Designing an antibody Fv against a Chloroflexota DUF2513 domain-containing protein

The target is a DUF2513 domain-containing protein from Chloroflexota: MKRYMALILEILRFTERQCGDEHMIQPPEIDGYTPRQVHYHVGLCGEAGYLHVQASSKRGEFFIQSLTWQGHEELDKHRNGARS

The starting Fv, with heavy (H:) and light (L:) chains each numbered sequentially, is: VH: QVQLQQSGAELMKPGASVKISCKATGYTSTRYDIEWVKQRPGHGLEWIGEIFLSQSKPNYNEKFKGKATFTADTSSNTAYMQLSSLTSEDSAVYYCAREVLRASGSYFYWGQGTSVTVSS VL: DIKMTQSPSSMYASLGERVTITCKASQDIYNELSWFQQKPGKSPKTLIYRGSNLGDGVPSRFSGSGSGQDYSLTISSLEYEDMGIYYCLQSRTRTLTFGSGTKLEIK

Predicted complex (target, then binder):
Amino acid sequence: MKRYMALILEILRFTERQCGDEHMIQPPEIDGYTPRQVHYHVGLCGEAGYLHVQASSKRGEFFIQSLTWQGHEELDKHRNGARS
Amino acid sequence: QVQLQQSGAELMKPGASVKISCKATGYTSTRYDIEWVKQRPGHGLEWIGEIFLSQSKPNYNEKFKGKATFTADTSSNTAYMQLSSLTSEDSAVYYCAREVLRASGSYFYWGQGTSVTVSS
Amino acid sequence: DIKMTQSPSSMYASLGERVTITCKASQDIYNELSWFQQKPGKSPKTLIYRGSNLGDGVPSRFSGSGSGQDYSLTISSLEYEDMGIYYCLQSRTRTLTFGSGTKLEIK
Repeated sequence: MKRYMALILEILRFTERQCGDEHMIQPPEIDGYTPRQVHYHVGLCGEAGYLHVQASSKRGEFFIQSLTWQGHEELDKHRNGARS
Repeated sequence: QVQLQQSGAELMKPGASVKISCKATGYTSTRYDIEWVKQRPGHGLEWIGEIFLSQSKPNYNEKFKGKATFTADTSSNTAYMQLSSLTSEDSAVYYCAREVLRASGSYFYWGQGTSVTVSS
Repeated sequence: DIKMTQSPSSMYASLGERVTITCKASQDIYNELSWFQQKPGKSPKTLIYRGSNLGDGVPSRFSGSGSGQDYSLTISSLEYEDMGIYYCLQSRTRTLTFGSGTKLEIK
């Protein structure tokens, strides 16, 4: 499974806006990517320390809890200019 | 591809409630937001709130808390907005819009609108 | 909540003229801004998303620019079909906020 940095960044942006005061959220649909690709990249975000992610009781499911400090830093690094 | 079908026009009396539907067709995923937007004649667009369909998780504009209630039926890929205690101020066209997340940013596809007219 | 100040509220322009519409946010929105066109009796249509990306099927005469708090929509050469009302929308925060709209008319 190939890693797409653009997909990582979109997952982080979604999390920043959606994960307010509470509730773990299911990974969203992201246009141009399969659900399996999104799932894989949510996992990568957890491994990289960008997200707090909770595995569900079902194999292969994640719930997105929040951005970590590192997740915020990574998002901010790519936010203030032309996208790379 | 992405298509949103809203329910038909409603003529309502003051004090009643109305429920507007927004059905997404052309795909099976429910892991997205539906935005609800109000447009009064001669006025601009006003965001009412959103619902994340698969979890039926609403996020309301504070101005519309108590007025609007969002629900969803994930089996039919349909979002609903109920407006309560209708007044003439609620006469408007109501749009639903699907927020599609792209790596290049959020993209919005709009429903055709539902006219609600409140008269005595 | 973020306030969006859109200007002008209405304008007249000639065919072929360059048209610029602006939105100012009350705080940084990090290019999380969309532009929509609404023709009479129709639903809004996405023109620009994430500040500068053209929407699907949108003519290249439309462009978006800006950063921080200040954003612009430009029509490089006005065509008759461009009449309508234009709105910006910020999606940086949990509460989405529209600009008040700009009515564009051909004189």

All structures and changes in binding described here are computed, not measured.

The first mutant is H:L101G + L:L96I, and its predicted binding is far weaker than that of the starting design. In CDR-H3, H:L101 lies against target residues (always unprefixed) E10, F14, P28 and I30, and makes a backbone hydrogen bond with D31. L:L96, in CDR-L3, only grazes R17. Glycine probably leaves a largely hydrophobic patch uncovered, though either swap could contribute.

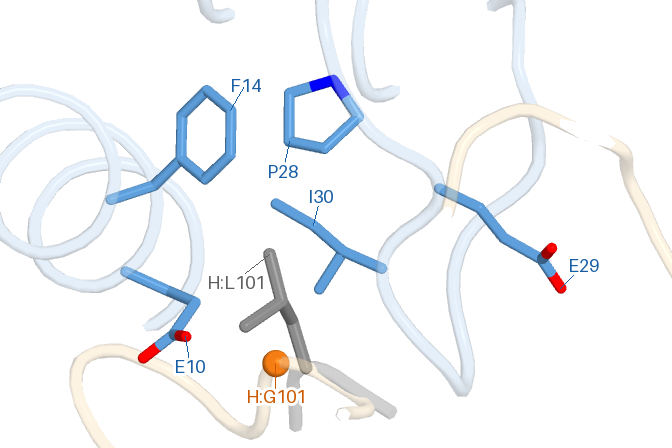
H:L101G, with the old side chain gray, the new residue orange, and target E10, F14, P28 and I30 blue. Only one of the repeated predictions is pictured each time, with dashes for its possible hydrogen bonds; the text goes by what most predictions agree on, which may be fewer bonds.

Following H:Q55D + L:Y30K, the binder is expected to bind far less tightly. H:Q55, in CDR-H2, hydrogen-bonds to the backbone of M24 and Q26 and rests on I25 and Q26, while L:Y30, in CDR-L1, leans on R79 and N80. The mutant has no reliable bound structure. Aspartate lacks glutamine's hydrogen-bond donor and lysine would bring positive charge near R79, so both swaps are suspect.

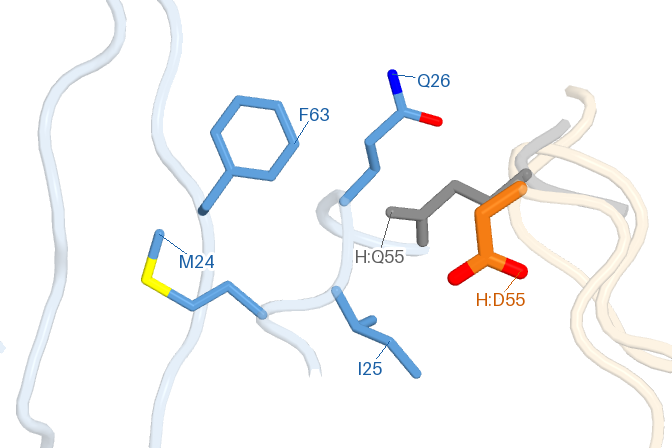
H:Q55D with target M24, I25, Q26 and F63.

The modelled affinity of L:Y30N comes out far behind the running best, still the starting design. This single swap implicates the tyrosine itself. Asparagine presumably cannot replace the broad aromatic face offered to R79 and N80.

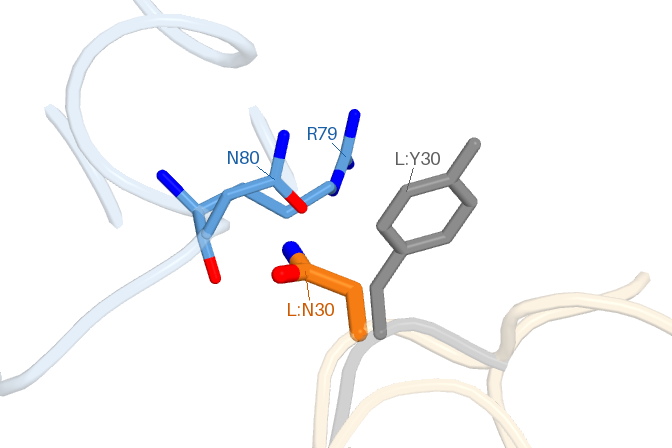
L:Y30N with target R79 and N80.

Predicted binding with H:R31Q + H:Y32N worsens sharply. In CDR-H1, H:R31 runs along Q26, P27 and P28 and hydrogen-bonds to the backbone of P27 and E29. The shorter glutamine may cover less of this loop. H:Y32 has no consistent target contact but could support the CDR's shape, and the two effects cannot be separated.

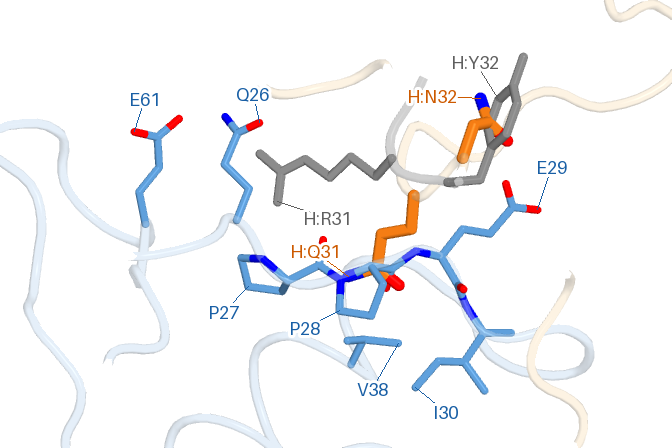
H:R31Q + H:Y32N with target Q26, P27, P28 and E29.

Computed binding after H:G105L is much weaker. This CDR-H3 glycine only brushes E10, so lost contacts explain little. There may be no room for leucine, or the loop may need glycine's backbone freedom.

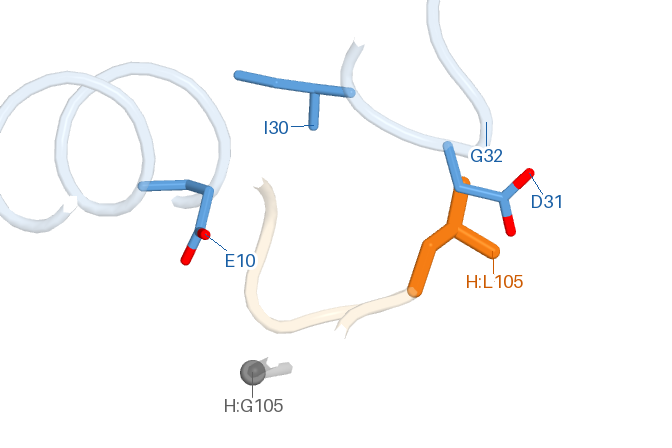
H:G105L with target E10, I30, D31 and G32.

Next is L:T93P, whose predicted binding is weaker than that of the running best. The threonine has only a glancing contact with R17, and the mutant's placement is uncertain. Proline removes a backbone NH and restricts the chain, which could distort CDR-L3.

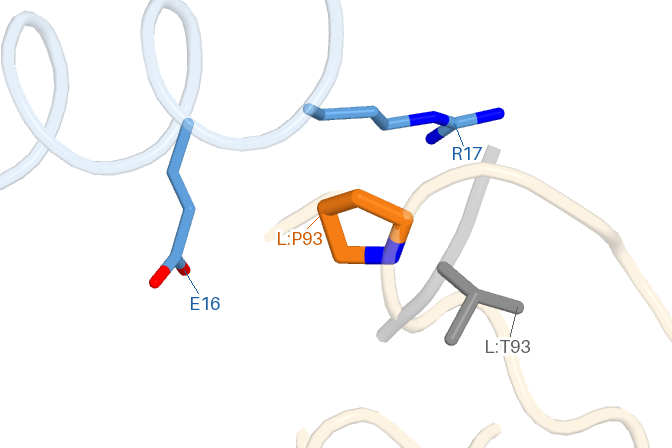
L:T93P with target E16 and R17.

Following H:S54R, the binder is predicted to hold the target far less tightly. The CDR-H2 serine hydrogen-bonds to Q26, and no dependable binding mode emerges with arginine. A long, charged side chain probably fits poorly where a small hydroxyl reaches its partner.

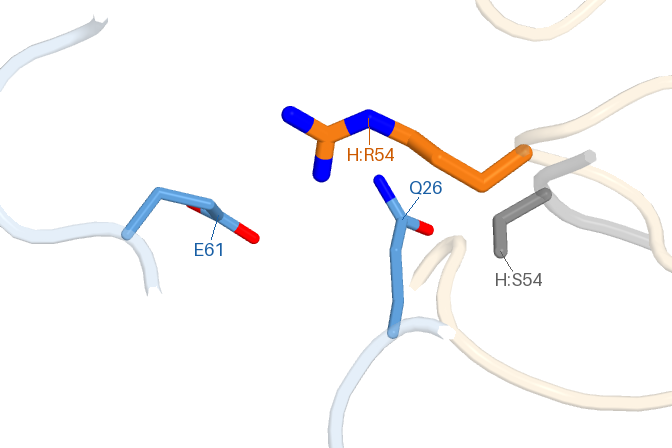
H:S54R with target Q26 and E61.

The computed affinity of H:E99Y falls far behind the running best. H:E99, in CDR-H3, forms a salt bridge with R17 on a target helix. Tyrosine removes the charge and adds bulk, either of which could account for the loss.

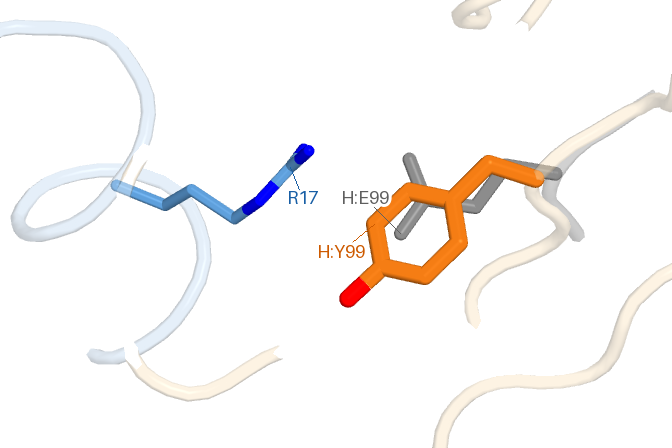
H:E99Y with target R17.

Modelled binding with H:L101A worsens greatly. Alanine could in principle keep the backbone bond to D31, but it is too short to cover F14, P28 and I30 as leucine does. This points to the side chain's hydrophobic bulk, consistent with the earlier glycine mutant.

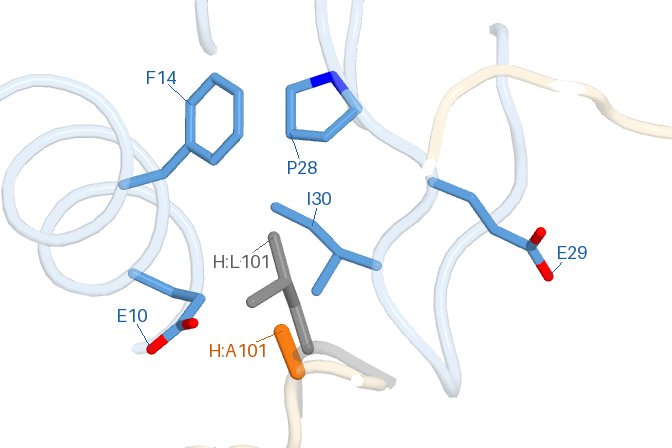
H:L101A with target E10, F14, P28 and I30.

Binding after H:S29T is predicted to be much weaker. H:S29, in CDR-H1, hydrogen-bonds to E29. Threonine keeps the hydroxyl and adds only a methyl, so the contacts do not explain so large a loss. The starting design remains the running best.

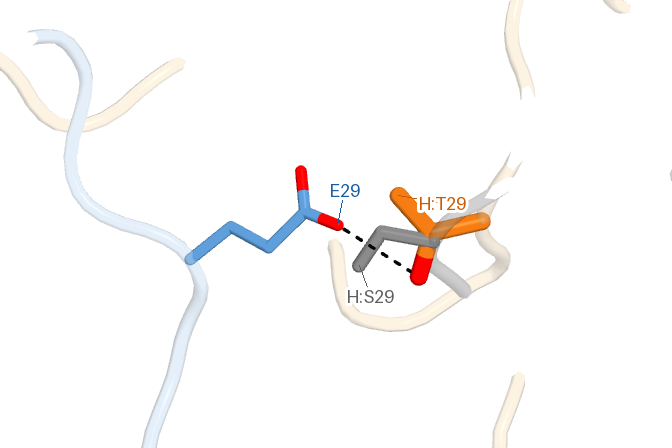
H:S29T with target E29.

For L:R94K + L:L96F, computed binding is stronger than that of the running best. In CDR-L3, L:R94 touches G20 and hydrogen-bonds to the backbone of Q18, whereas lysine forms a salt bridge with D21. Phenylalanine settles against R17, which leucine hardly reaches. Together these gains seem to outweigh a lost salt bridge between H:E50 and R17, though neither swap can be credited alone. Both are carried forward.

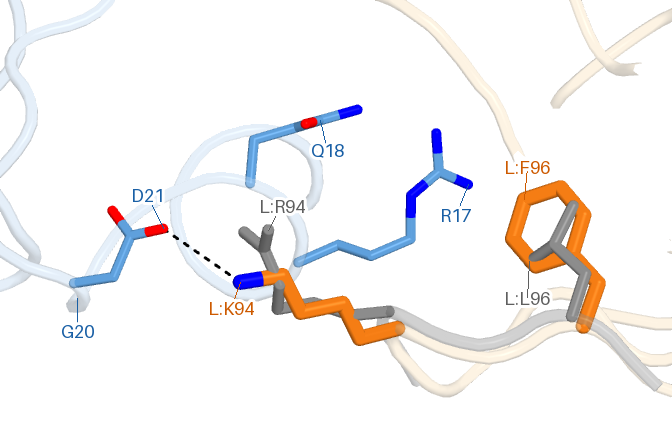
L:R94K + L:L96F with target R17, Q18, G20 and D21.

Following H:K57L, the binder is expected to bind more tightly. In the running best, this CDR-H2 lysine pairs with D21, hydrogen-bonds to the backbone of Q18 and touches H23 and I25. Leucine keeps only H23, and H:Y27 also loses its hold on E29, so the contacts alone do not explain the gain. Leucine may be cheaper to bury, with L:K94 already available to pair with D21. The swap is kept.

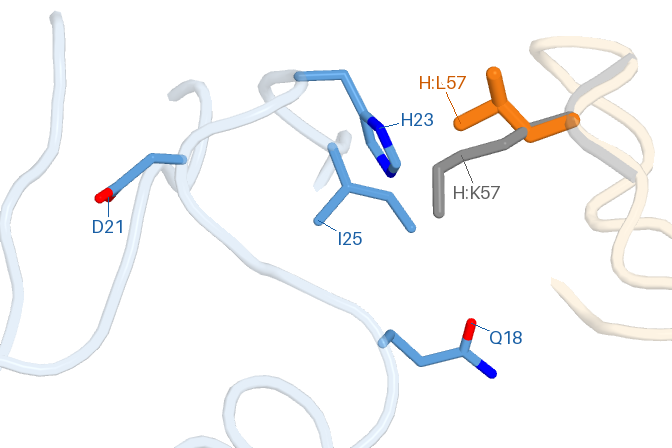
H:K57L with target Q18, D21, H23 and I25.

The predicted affinity of H:D33F comes out ahead of the running best. In CDR-H1, aspartate's hydrogen bond to Q18 gives way to a ring lying against F14 and Q18. Meanwhile H:F52 loses contact with F14, and H:L101 with E10. An aromatic group likely suits the nonpolar surface around F14 better than a carboxylate does. This mutant becomes the running best.

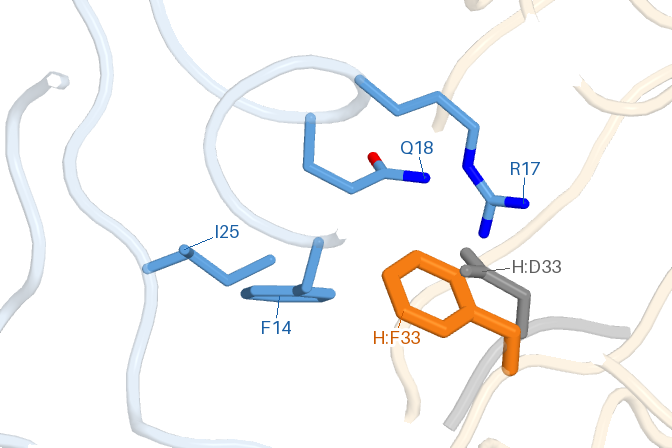
H:D33F with target F14, R17, Q18 and I25.

Computed binding with L:S91I holds about steady. Both residues hydrogen-bond to R17 through the CDR-L3 backbone, which may be why the side chain makes little difference. Serine stays.

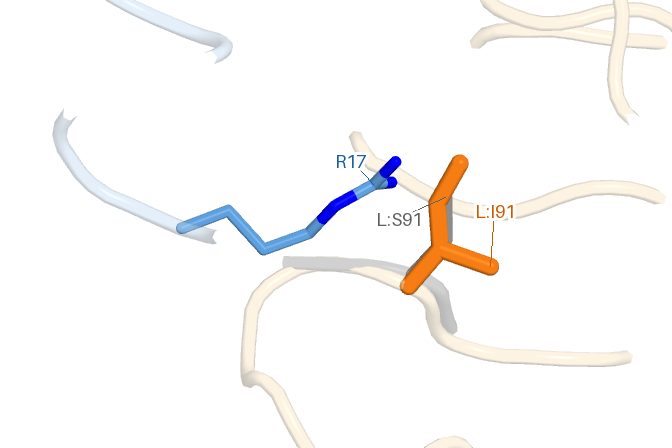
L:S91I with target R17.

Modelled binding after L:F96Y is weaker. Tyrosine keeps the ring against R17 and adds a hydrogen bond to it, so the loss is not evident from the contacts. Stripping water from the hydroxyl may cost more than that bond returns. Phenylalanine stays.

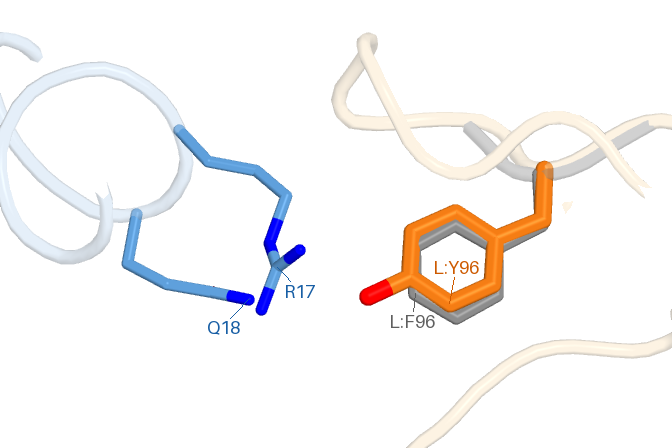
L:F96Y with target R17 and Q18.

For L:R92L, predicted binding is stronger than that of the running best. The CDR-L3 arginine forms a salt bridge with E16 but sits close to the positive R79. Leucine merely skims E16, R17 and R79, while L:R50, in CDR-L2, gains a salt bridge with E10 and contact with R13. Relief of repulsion and these new contacts plausibly repay the lost bridge. The swap is kept.

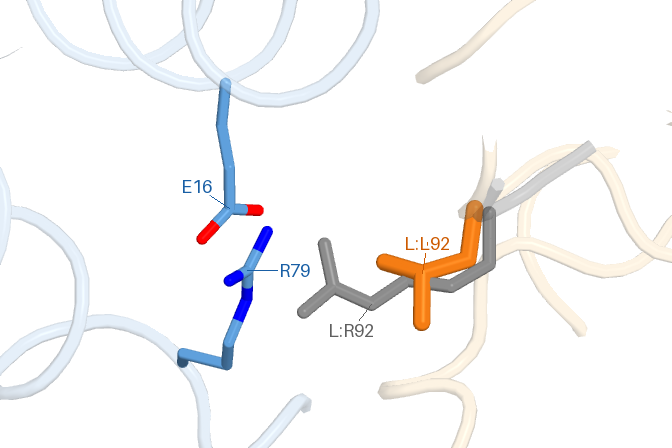
L:R92L with target E16 and R79.

The best design overall carries H:D33F + H:K57L + L:R92L + L:R94K + L:L96F and is predicted to bind far more strongly than the start: VH: QVQLQQSGAELMKPGASVKISCKATGYTSTRYFIEWVKQRPGHGLEWIGEIFLSQSLPNYNEKFKGKATFTADTSSNTAYMQLSSLTSEDSAVYYCAREVLRASGSYFYWGQGTSVTVSS VL: DIKMTQSPSSMYASLGERVTITCKASQDIYNELSWFQQKPGKSPKTLIYRGSNLGDGVPSRFSGSGSGQDYSLTISSLEYEDMGIYYCLQSLTKTFTFGSGTKLEIK

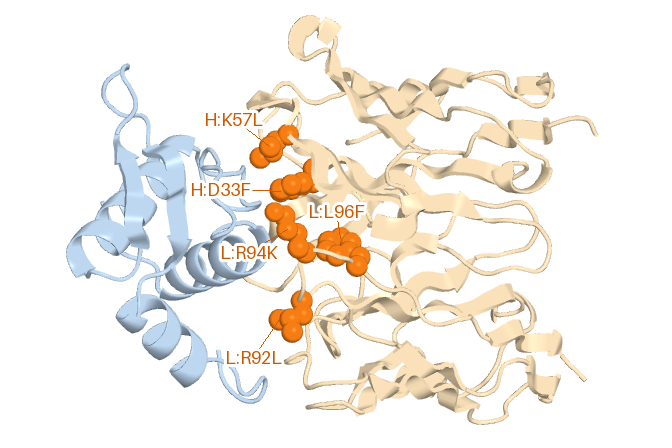
The final complex, with the target pale blue, the binder pale orange and side chains that differ from the start as orange spheres.

Against this target, the predictions favor hydrophobic cover over F14, I25, P28 and I30, supplied by leucine at H:101 and phenylalanines at H:33 and H:52. Along the target loop from M24 to D31, they favor keeping serines at H:29 and H:54, although H:S29 is not among the final contacts. H:R31 and H:Q55 hydrogen-bond to that loop's backbone, but the case for each rests on a double mutant. H:R98 and H:R102, both untested, pair with its acidic E29 and D31.

Around R17, the favored partners are glutamate at H:99 and phenylalanine at L:96, with L:K94 nearby for D21. Tyrosine suits L:30, beside R79. Leucine is preferred to the original positive residues at H:57 and L:92, even at the cost of salt bridges, while L:91 accepts serine or isoleucine.

The predictions argue against shrinking H:101, enlarging H:29, H:54 or H:105, placing proline at L:93, and adding a hydroxyl to the ring at L:96. Positive charge near R79 also appears best avoided.